# Replacements in a minibinder against a PepSY domain-containing protein

The starting design is a helical minibinder of 75 residues, modelled against a PepSY domain-containing protein from Lactobacillaceae. Its second and fourth helices lie across the target's strands and neighbouring loops. All structures and effects on binding here are computed, so they are plausible estimates rather than measurements.

Target sequence: MDNVAQQEVTQREMMKIIGLFRKNGFRGEYETFDRGEVQDEYMVVLTDEKSGVKGLFKVDLGTGSIEFQHVVMD

Starting design: MSERRRELERLAREFIEARKRGDSEAIERLLSEVARMPGEGADEFLELVAEYGDEKFREFALFILRARRIARRGR

In silico complex, binder last:
């Protein structure tokens, strides 16, 4: 696994992020997982199950926080 | 601010007219615009949409309210 070259979000990180969203009442499909600007920060696109609306969120696993950014329009 | 209040009032009028026309695309665009607005006025508008809107727009508004609320709760 080449963590240095790609800086891809790992499966472990994805599982933690998904758990955090579900804990906060979000249900749906996760479209993308990208790293944020600093350590422990992620940018995540979630499609809400009930509405089909895509939201972009900034997640900090260090603090356990989720911050809504905006709706993603296709 | 009174500029933002006027903008939200314009959006509310636009919502009502789009609803009368059955223009779902216009309503979705409007809700996406409101979702980016800071402040409690935007939340109040979204709460009204959640109360009086069709099932789809109700769920759209509720998702946005949940998303905006979590950011504040994370404080």
């Amino acid at each position: 696994m080449d963590n240095v070259a790609q800086q891809e979000v790992t499966q472990r990180e994805m599982m933690k992020i998904i758990g955090l969203f579900r804990k906060n009442g979000f249900r749906g499909e996760y479209e993308t997982f990208d790293r944020g600007e600093v350590q422990d920060e992620y940018m995540v696109v979630l499609t809400d199950e009930k509405s089909g609306v895509k939201g972009l969120f900034k997640v900090d696993l260090g603090t356990g926080s989720i911050e809504f950014q905006h709706v993603v329009m296709d | 601010m009174s500029e933002r209040r006027r903008e939200l009032e314009r959006l509310a009028r636009e919502f009502i007219e789009a609803r009368k026309r059955g223009d779902s695309e216009a309503i979705e665009r409007l809700l996406s615009e409101v979702a980016r607005m800071p402040g409690e006025g935007a939340d109040e508008f979204l709460e009204l949409v959640a109360e009086y809107g069709d099932e789809k727009f109700r769920e759209f508004a509720l998702f946005i309210l949940r998303a905006r609320r979590i950011a504040r709760r994370g404080r």

Helix 4 supplies most of the interface. Its Phe63 rests among the target's Phe26, Asp48, Val53, Gly55 and Phe57, with further nonpolar contact from the binder's Phe60, Ile64, Ala67 and Ile70. Helix 2 meets the target between Phe68 and Met73. Replaced residues always belong to the binder, and each variant is compared with the current lead, initially the starting design.

## Serine in place of Gly74

Serine in place of Gly74, at the end of helix 4, is predicted to be very harmful. The glycine has no stable contact with the target, and the variant cannot be placed reliably, so the contacts do not explain the loss. Glycine stays.

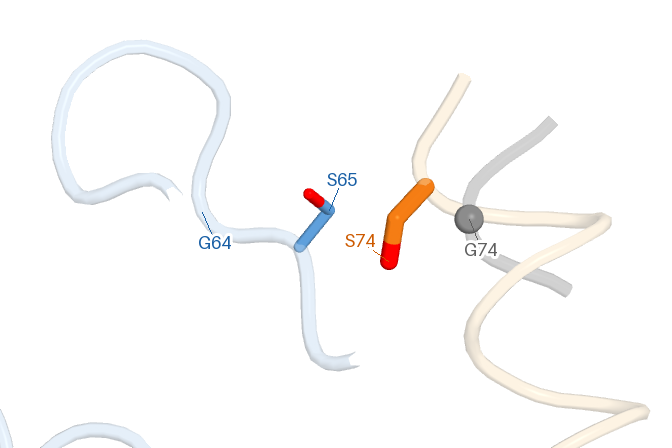
Serine (orange) in place of Gly74 (gray), with the target's Gly64 and Ser65 (blue). These views use one predicted model apiece and draw its polar contacts as dashes; the discussion ignores those that don't recur across predictions.

## Methionine in place of Ile70

With methionine in place of Ile70 on helix 4, computed binding goes down. Isoleucine lies against the target's Asn24, Phe26 and Ile66, whereas methionine misses Ile66. The binder's Arg73 also loses its hydrogen bond to target Asn24, and its Ser32 leaves target Met73. The branched isoleucine probably fills this spot better than a flexible chain, and it is retained.

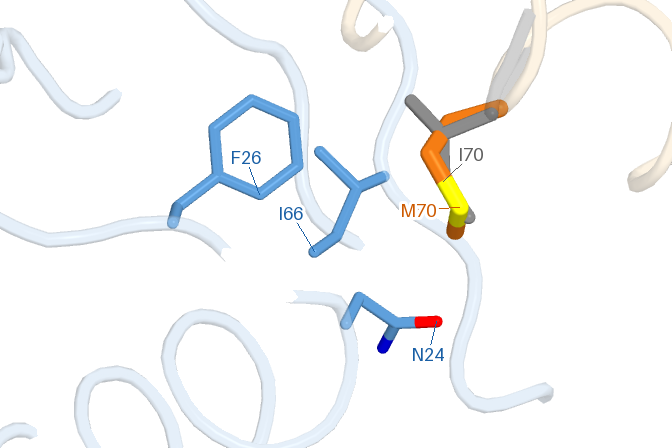
Methionine in place of Ile70, with the target's Asn24, Phe26 and Ile66.

## Valine in place of Arg66

Valine in place of Arg66 sends computed binding sharply down. Arginine reaches from helix 4 to the target loop at Gly25 and Phe26, while the variant finds no dependable position. Valine is short and poorly suited to helices, and either property could matter. The current lead is unchanged.

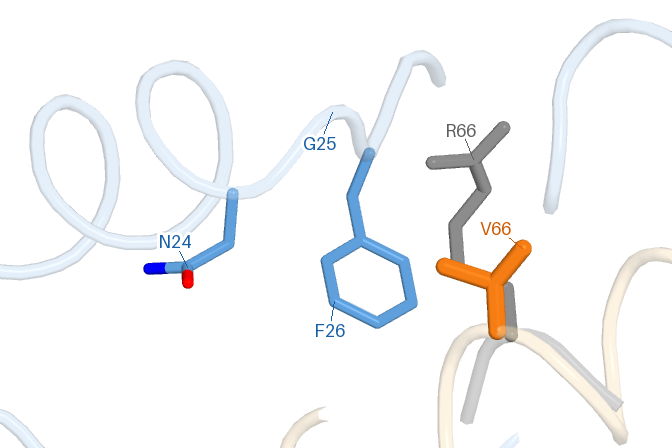
Valine in place of Arg66, with the target's Asn24, Gly25 and Phe26.

## Serine in place of Ala71

The variant with serine in place of Ala71 is predicted to bind more tightly. This helix 4 position keeps its contact with target Glu67 and gains a hydrogen bond to the backbone of target Phe68. Serine adds a hydroxyl with little extra bulk, and the new bond likely explains the gain. This becomes the current lead.

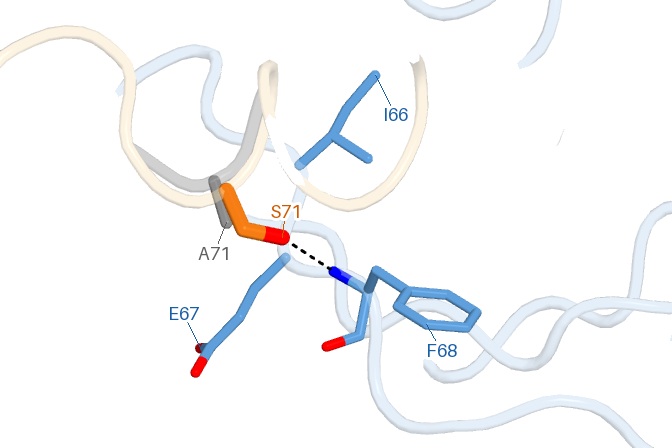
Serine in place of Ala71, with the target's Ile66, Glu67 and Phe68.

## Alanine in place of Ser32, tyrosine in place of Glu59

Alanine in place of Ser32, together with tyrosine in place of Glu59, is predicted to be helpful. Position 32 on helix 2 still touches the target's Val71 and Met73, and position 59 on helix 4 still touches its Lys50 and Ser51. Alanine may suit those nonpolar neighbours, and tyrosine may cover the loop better, but neither can take the credit alone. Both are carried forward.

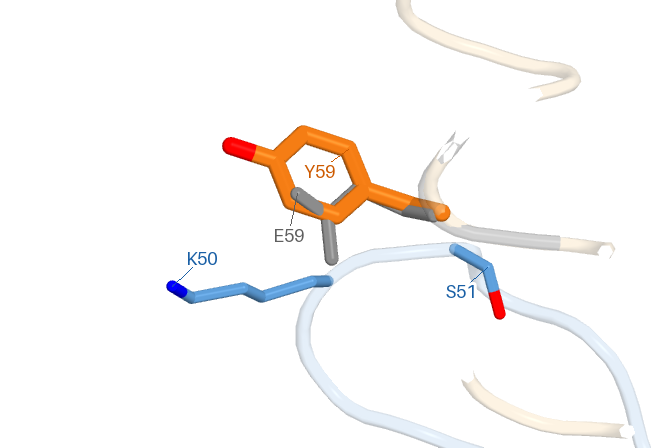
Tyrosine in place of Glu59, with the target's Lys50 and Ser51.

## Glutamine in place of Arg66

Glutamine in place of Arg66 is predicted to be harmless. In the current lead, arginine hydrogen-bonds to the backbone of target Asn24 and leans on Gly25 and Phe26. Glutamine bonds to the Gly25 backbone instead and keeps Phe26, although the binder's Ala67 loses touch with that ring. Another long polar side chain can apparently serve this loop. With no gain, arginine stays.

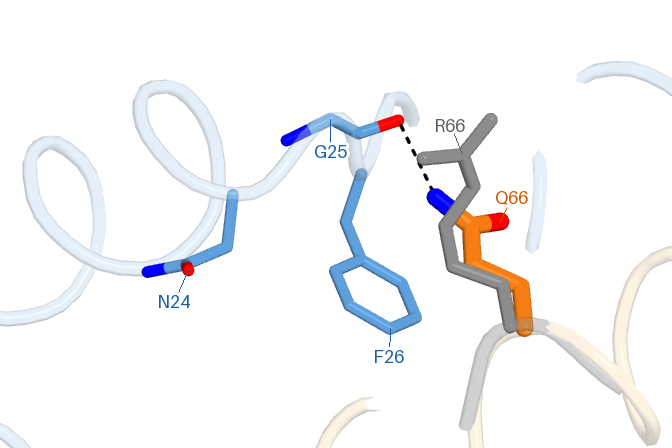
Glutamine in place of Arg66, with the target's Asn24, Gly25 and Phe26.

## Leucine in place of Tyr59

Leucine in place of Tyr59 leaves computed binding about level. It meets the target's Lys50 and Ser51 as tyrosine does, while the binder's Arg66 no longer rests on target Gly25. An aromatic ring seems unnecessary here, but the current lead keeps tyrosine.

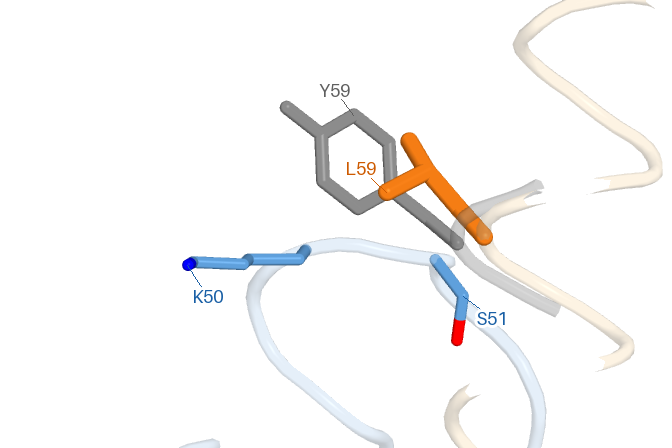
Leucine in place of Tyr59, with the target's Lys50 and Ser51.

## Glutamate at 29, glutamine at 59, lysine at 66, alanine at 71

This variant has glutamate in place of Arg29, glutamine in place of Tyr59, lysine in place of Arg66 and alanine in place of Ser71, and it is predicted to bind more weakly. Position 29 on helix 2 still only grazes target Met73, and position 59 keeps its neighbours. Lysine bonds to the target backbone at Gly25 rather than Asn24. Alanine gives up the bond to target Phe68, though the binder's Arg68 now contacts that residue. Undoing the helpful serine probably contributes to the loss, and none of these replacements is kept.

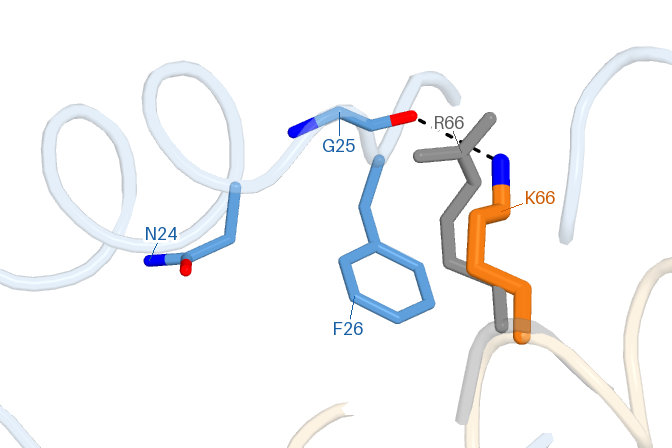
Lysine in place of Arg66, with the target's Asn24, Gly25 and Phe26.

## Methionine in place of Phe60

Methionine in place of Phe60 on helix 4 makes little difference to computed binding. Phenylalanine spans the target's Val53 and Val71. Methionine holds only Val53, while the binder's Arg68 gains contact with target Phe68. A flexible nonpolar chain appears adequate, but the current lead stands.

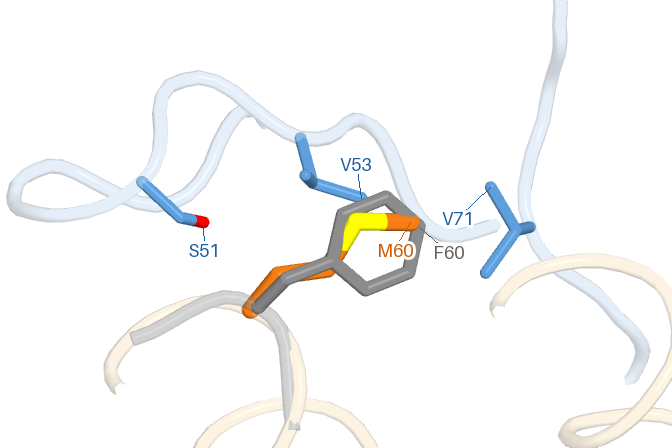
Methionine in place of Phe60, with the target's Ser51, Val53 and Val71.

## Serine in place of Gly74, on the current lead

This time, serine in place of Gly74 is predicted to be harmless. Where glycine has no lasting contact, serine touches target Ser65 and hydrogen-bonds to the backbone of target Ile66. The binder's Arg75 also forms a salt bridge with target Glu67. These additions bring no clear benefit, so glycine stays. The contrast with the first variant shows how much a replacement's predicted effect can depend on the rest of the sequence.

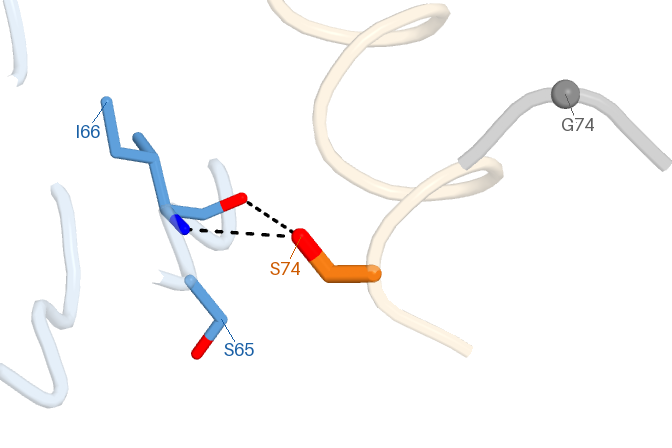
Serine in place of Gly74, with the old binder laid onto the new pose beside the target's Ser65 and Ile66.

## Isoleucine at 35, glutamine at 36, methionine at 63, tryptophan at 68

With isoleucine in place of Ala35, glutamine in place of Arg36, methionine in place of Phe63 and tryptophan in place of Arg68, computed binding goes down steeply. In the current lead, Ala35 and Arg36 on helix 2 meet the target's Phe68 and His70, respectively, and Arg68 on helix 4 brushes target Phe68. The variant has no trustworthy placement to compare. Losing the central ring at 63 or crowding target Phe68 could be responsible. The set is discarded.

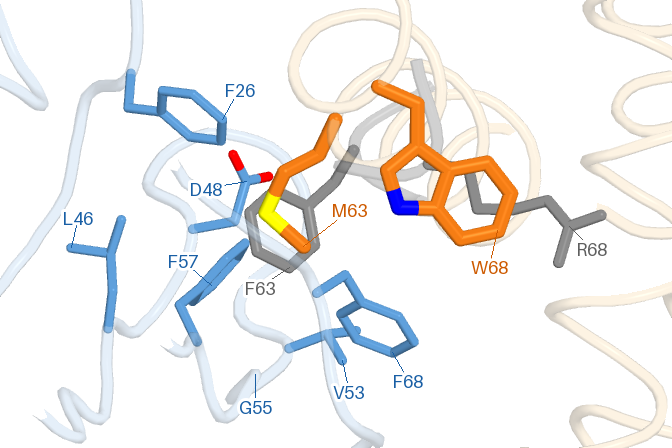
Methionine in place of Phe63 and tryptophan in place of Arg68, with target residues including Phe26, Val53, Phe57 and Phe68.

## Asparagine in place of Arg66, methionine in place of Ile70

Asparagine in place of Arg66, paired with methionine in place of Ile70, is predicted to be harmful. Asparagine touches target Phe26 but makes no bond to the loop backbone, perhaps because it is too short. Methionine again misses target Ile66. A new contact between the binder's Ile64 and target Phe68 seems not to compensate, and neither replacement is adopted.

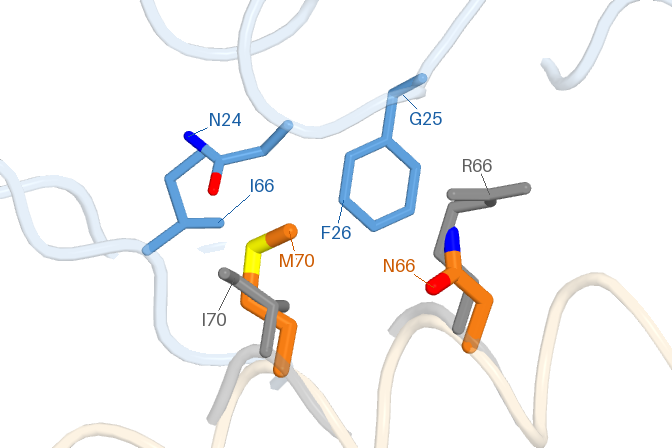
Asparagine in place of Arg66 and methionine in place of Ile70, with the target's Asn24, Gly25, Phe26 and Ile66.

## Tyrosine in place of Ala32

Tyrosine in place of Ala32 lowers computed binding. Both side chains contact the target's Val71 and Met73, but the binder's Ala35 now loses target Phe68 and its Phe60 loses target Val71. Although binder Arg68 picks up target Phe68, the pattern suggests that the bulky ring props the surfaces apart. Alanine stays.

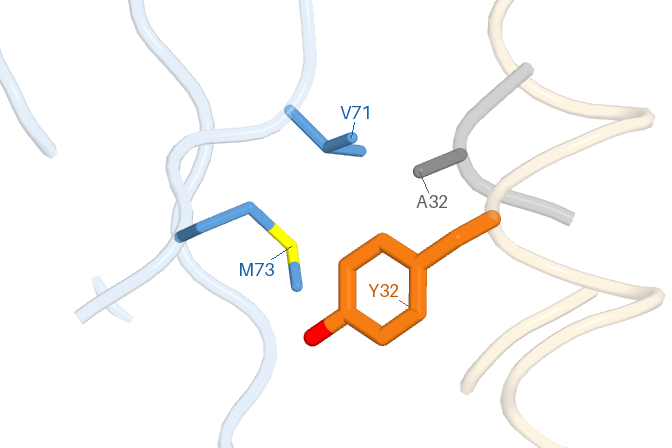
Tyrosine in place of Ala32, with the target's Val71 and Met73.

## Leucine at 36, isoleucine at 37, methionine at 60, serine at 74

When the binder carries leucine in place of Arg36, isoleucine in place of Met37, methionine in place of Phe60 and serine in place of Gly74, computed binding goes up. Leucine keeps the contact with target His70, and loop position 37 has no consistent target contact before or after. Methionine retains target Val53 but not Val71, while serine again meets target Ser65 and bonds to the backbone of target Ile66.

The replacements at 60 and 74 are each neutral alone on this same lead, so the gain may come from 36, from 37 or from the combination. All four enter the current lead.

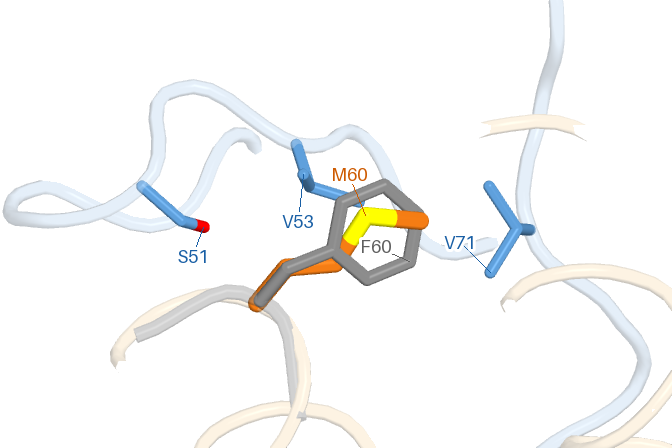
Methionine in place of Phe60, with the target's Ser51, Val53 and Val71.

## Leucine in place of Arg29, tryptophan in place of Phe63

A variant with leucine in place of Arg29 and tryptophan in place of Phe63 is predicted to bind more weakly. Leucine settles onto target Met73, which arginine only skims. Tryptophan keeps phenylalanine's partners, adds the target's Leu46, Thr47 and Lys54, and hydrogen-bonds to its Arg27 backbone. However, the binder's Arg66 loses both its bond and its packing with target Gly25. The larger ring may disturb the nearby fit, though its effect is not isolated. Both replacements are dropped.

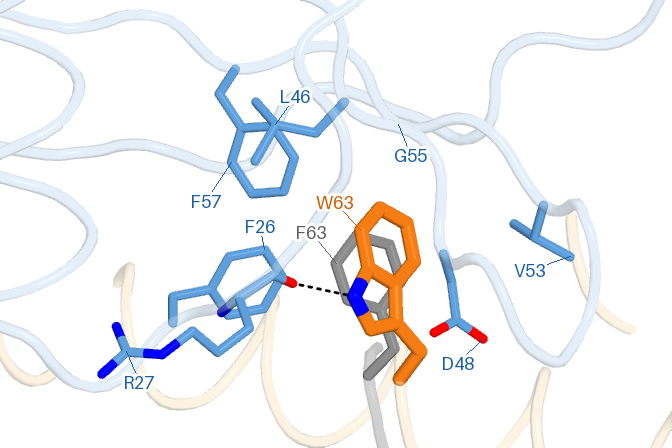
Tryptophan in place of Phe63, with target residues including Phe26, Arg27, Leu46 and Phe57.

## Arginine at 32, lysine at 59, leucine at 63, asparagine at 66

Arginine in place of Ala32, lysine in place of Tyr59, leucine in place of Phe63 and asparagine in place of Arg66 are together predicted to be very harmful. The binder shifts, leaving positions 32 and 59 with only glancing contacts. Leucine meets the target's Asp48, Val53 and Val71 but misses Phe26, Gly55 and Phe57, and asparagine leaves the loop to bond with target Asp48. Some contacts form elsewhere, while the binder's Leu36 and Met60 lose theirs. Removing the ring at 63 may loosen the anchor, but the causes cannot be separated. The current lead stands.

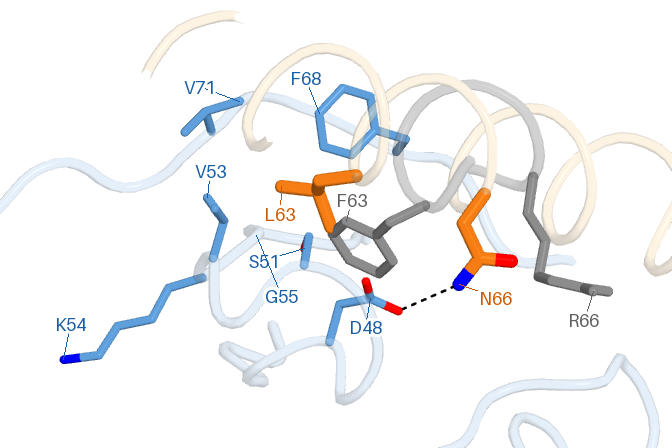
Leucine in place of Phe63 and asparagine in place of Arg66, with target residues including Asp48, Val53 and Val71.

## Arginine at 36, glutamine at 59, alanine at 60, arginine at 74

With arginine in place of Leu36, glutamine in place of Tyr59, alanine in place of Met60 and arginine in place of Ser74, computed binding goes down. Positions 36 and 59 keep their partners, but alanine scarcely reaches the target's Ser51 and Val53. Arginine at 74 trades serine's packing and backbone bond for a faint touch on target Thr63. The binder's Arg66 also loses its bond to target Gly25, while its Arg68 gains target Phe68. Thinner contact at 60 and 74 is a plausible cause, and the variant is set aside.

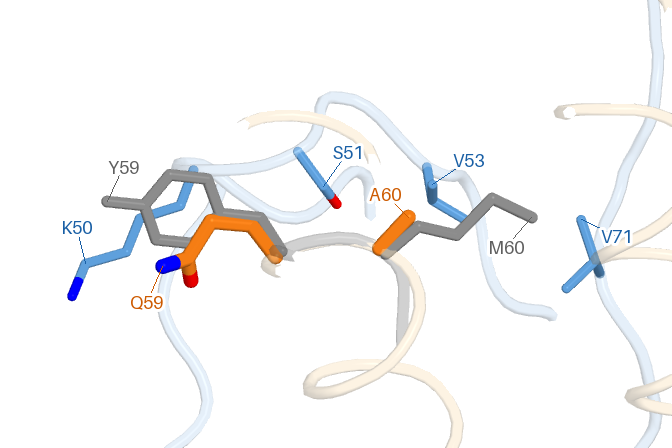
Glutamine in place of Tyr59 and alanine in place of Met60, with the target's Lys50, Ser51, Val53 and Val71.

## The final design and what the target favors

The best design overall carries Ala32, Leu36, Ile37, Tyr59, Met60, Ser71 and Ser74. It is predicted to bind far more tightly than the starting design, and its interface is modelled with confidence.

Final design: MSERRRELERLAREFIEARKRGDSEAIERLLAEVALIPGEGADEFLELVAEYGDEKFRYMALFILRARRISRRSR

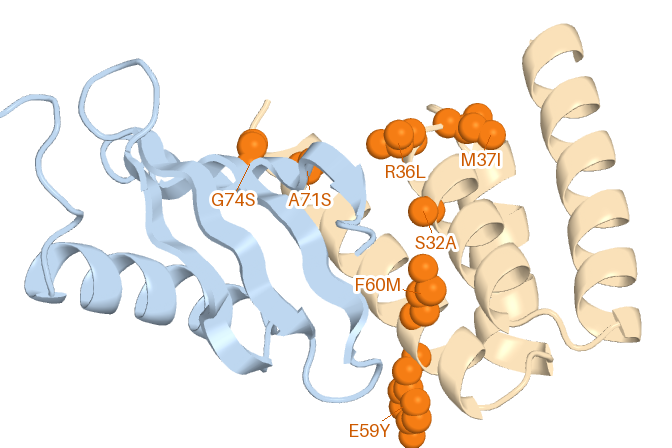
The final complex, with the target pale blue, the binder pale orange and side chains that differ from the start as orange spheres.

The predictions favor a nonpolar core on helix 4, with phenylalanine at 63 against the target's Phe26 and Phe57, and isoleucine at 70 reaching its Ile66. Every variant that replaces Phe63 fares worse, though always alongside other replacements. Position 66 suits a long polar side chain, arginine or glutamine, that bonds to the backbone of the target's Asn24 or Gly25. Serine at 71 offers a useful bond to a target strand's backbone. Serine at 74 makes a similar bond, but accompanies a gain only in combination.

Around that core, the predictions favor a small residue at 32, tyrosine or leucine at 59, and methionine or phenylalanine at 60, with Leu36 and Ile37 supported only as part of a group. They argue against tyrosine at 32, short side chains at 66 and methionine at 70, and against assuming that added contacts alone will raise computed binding.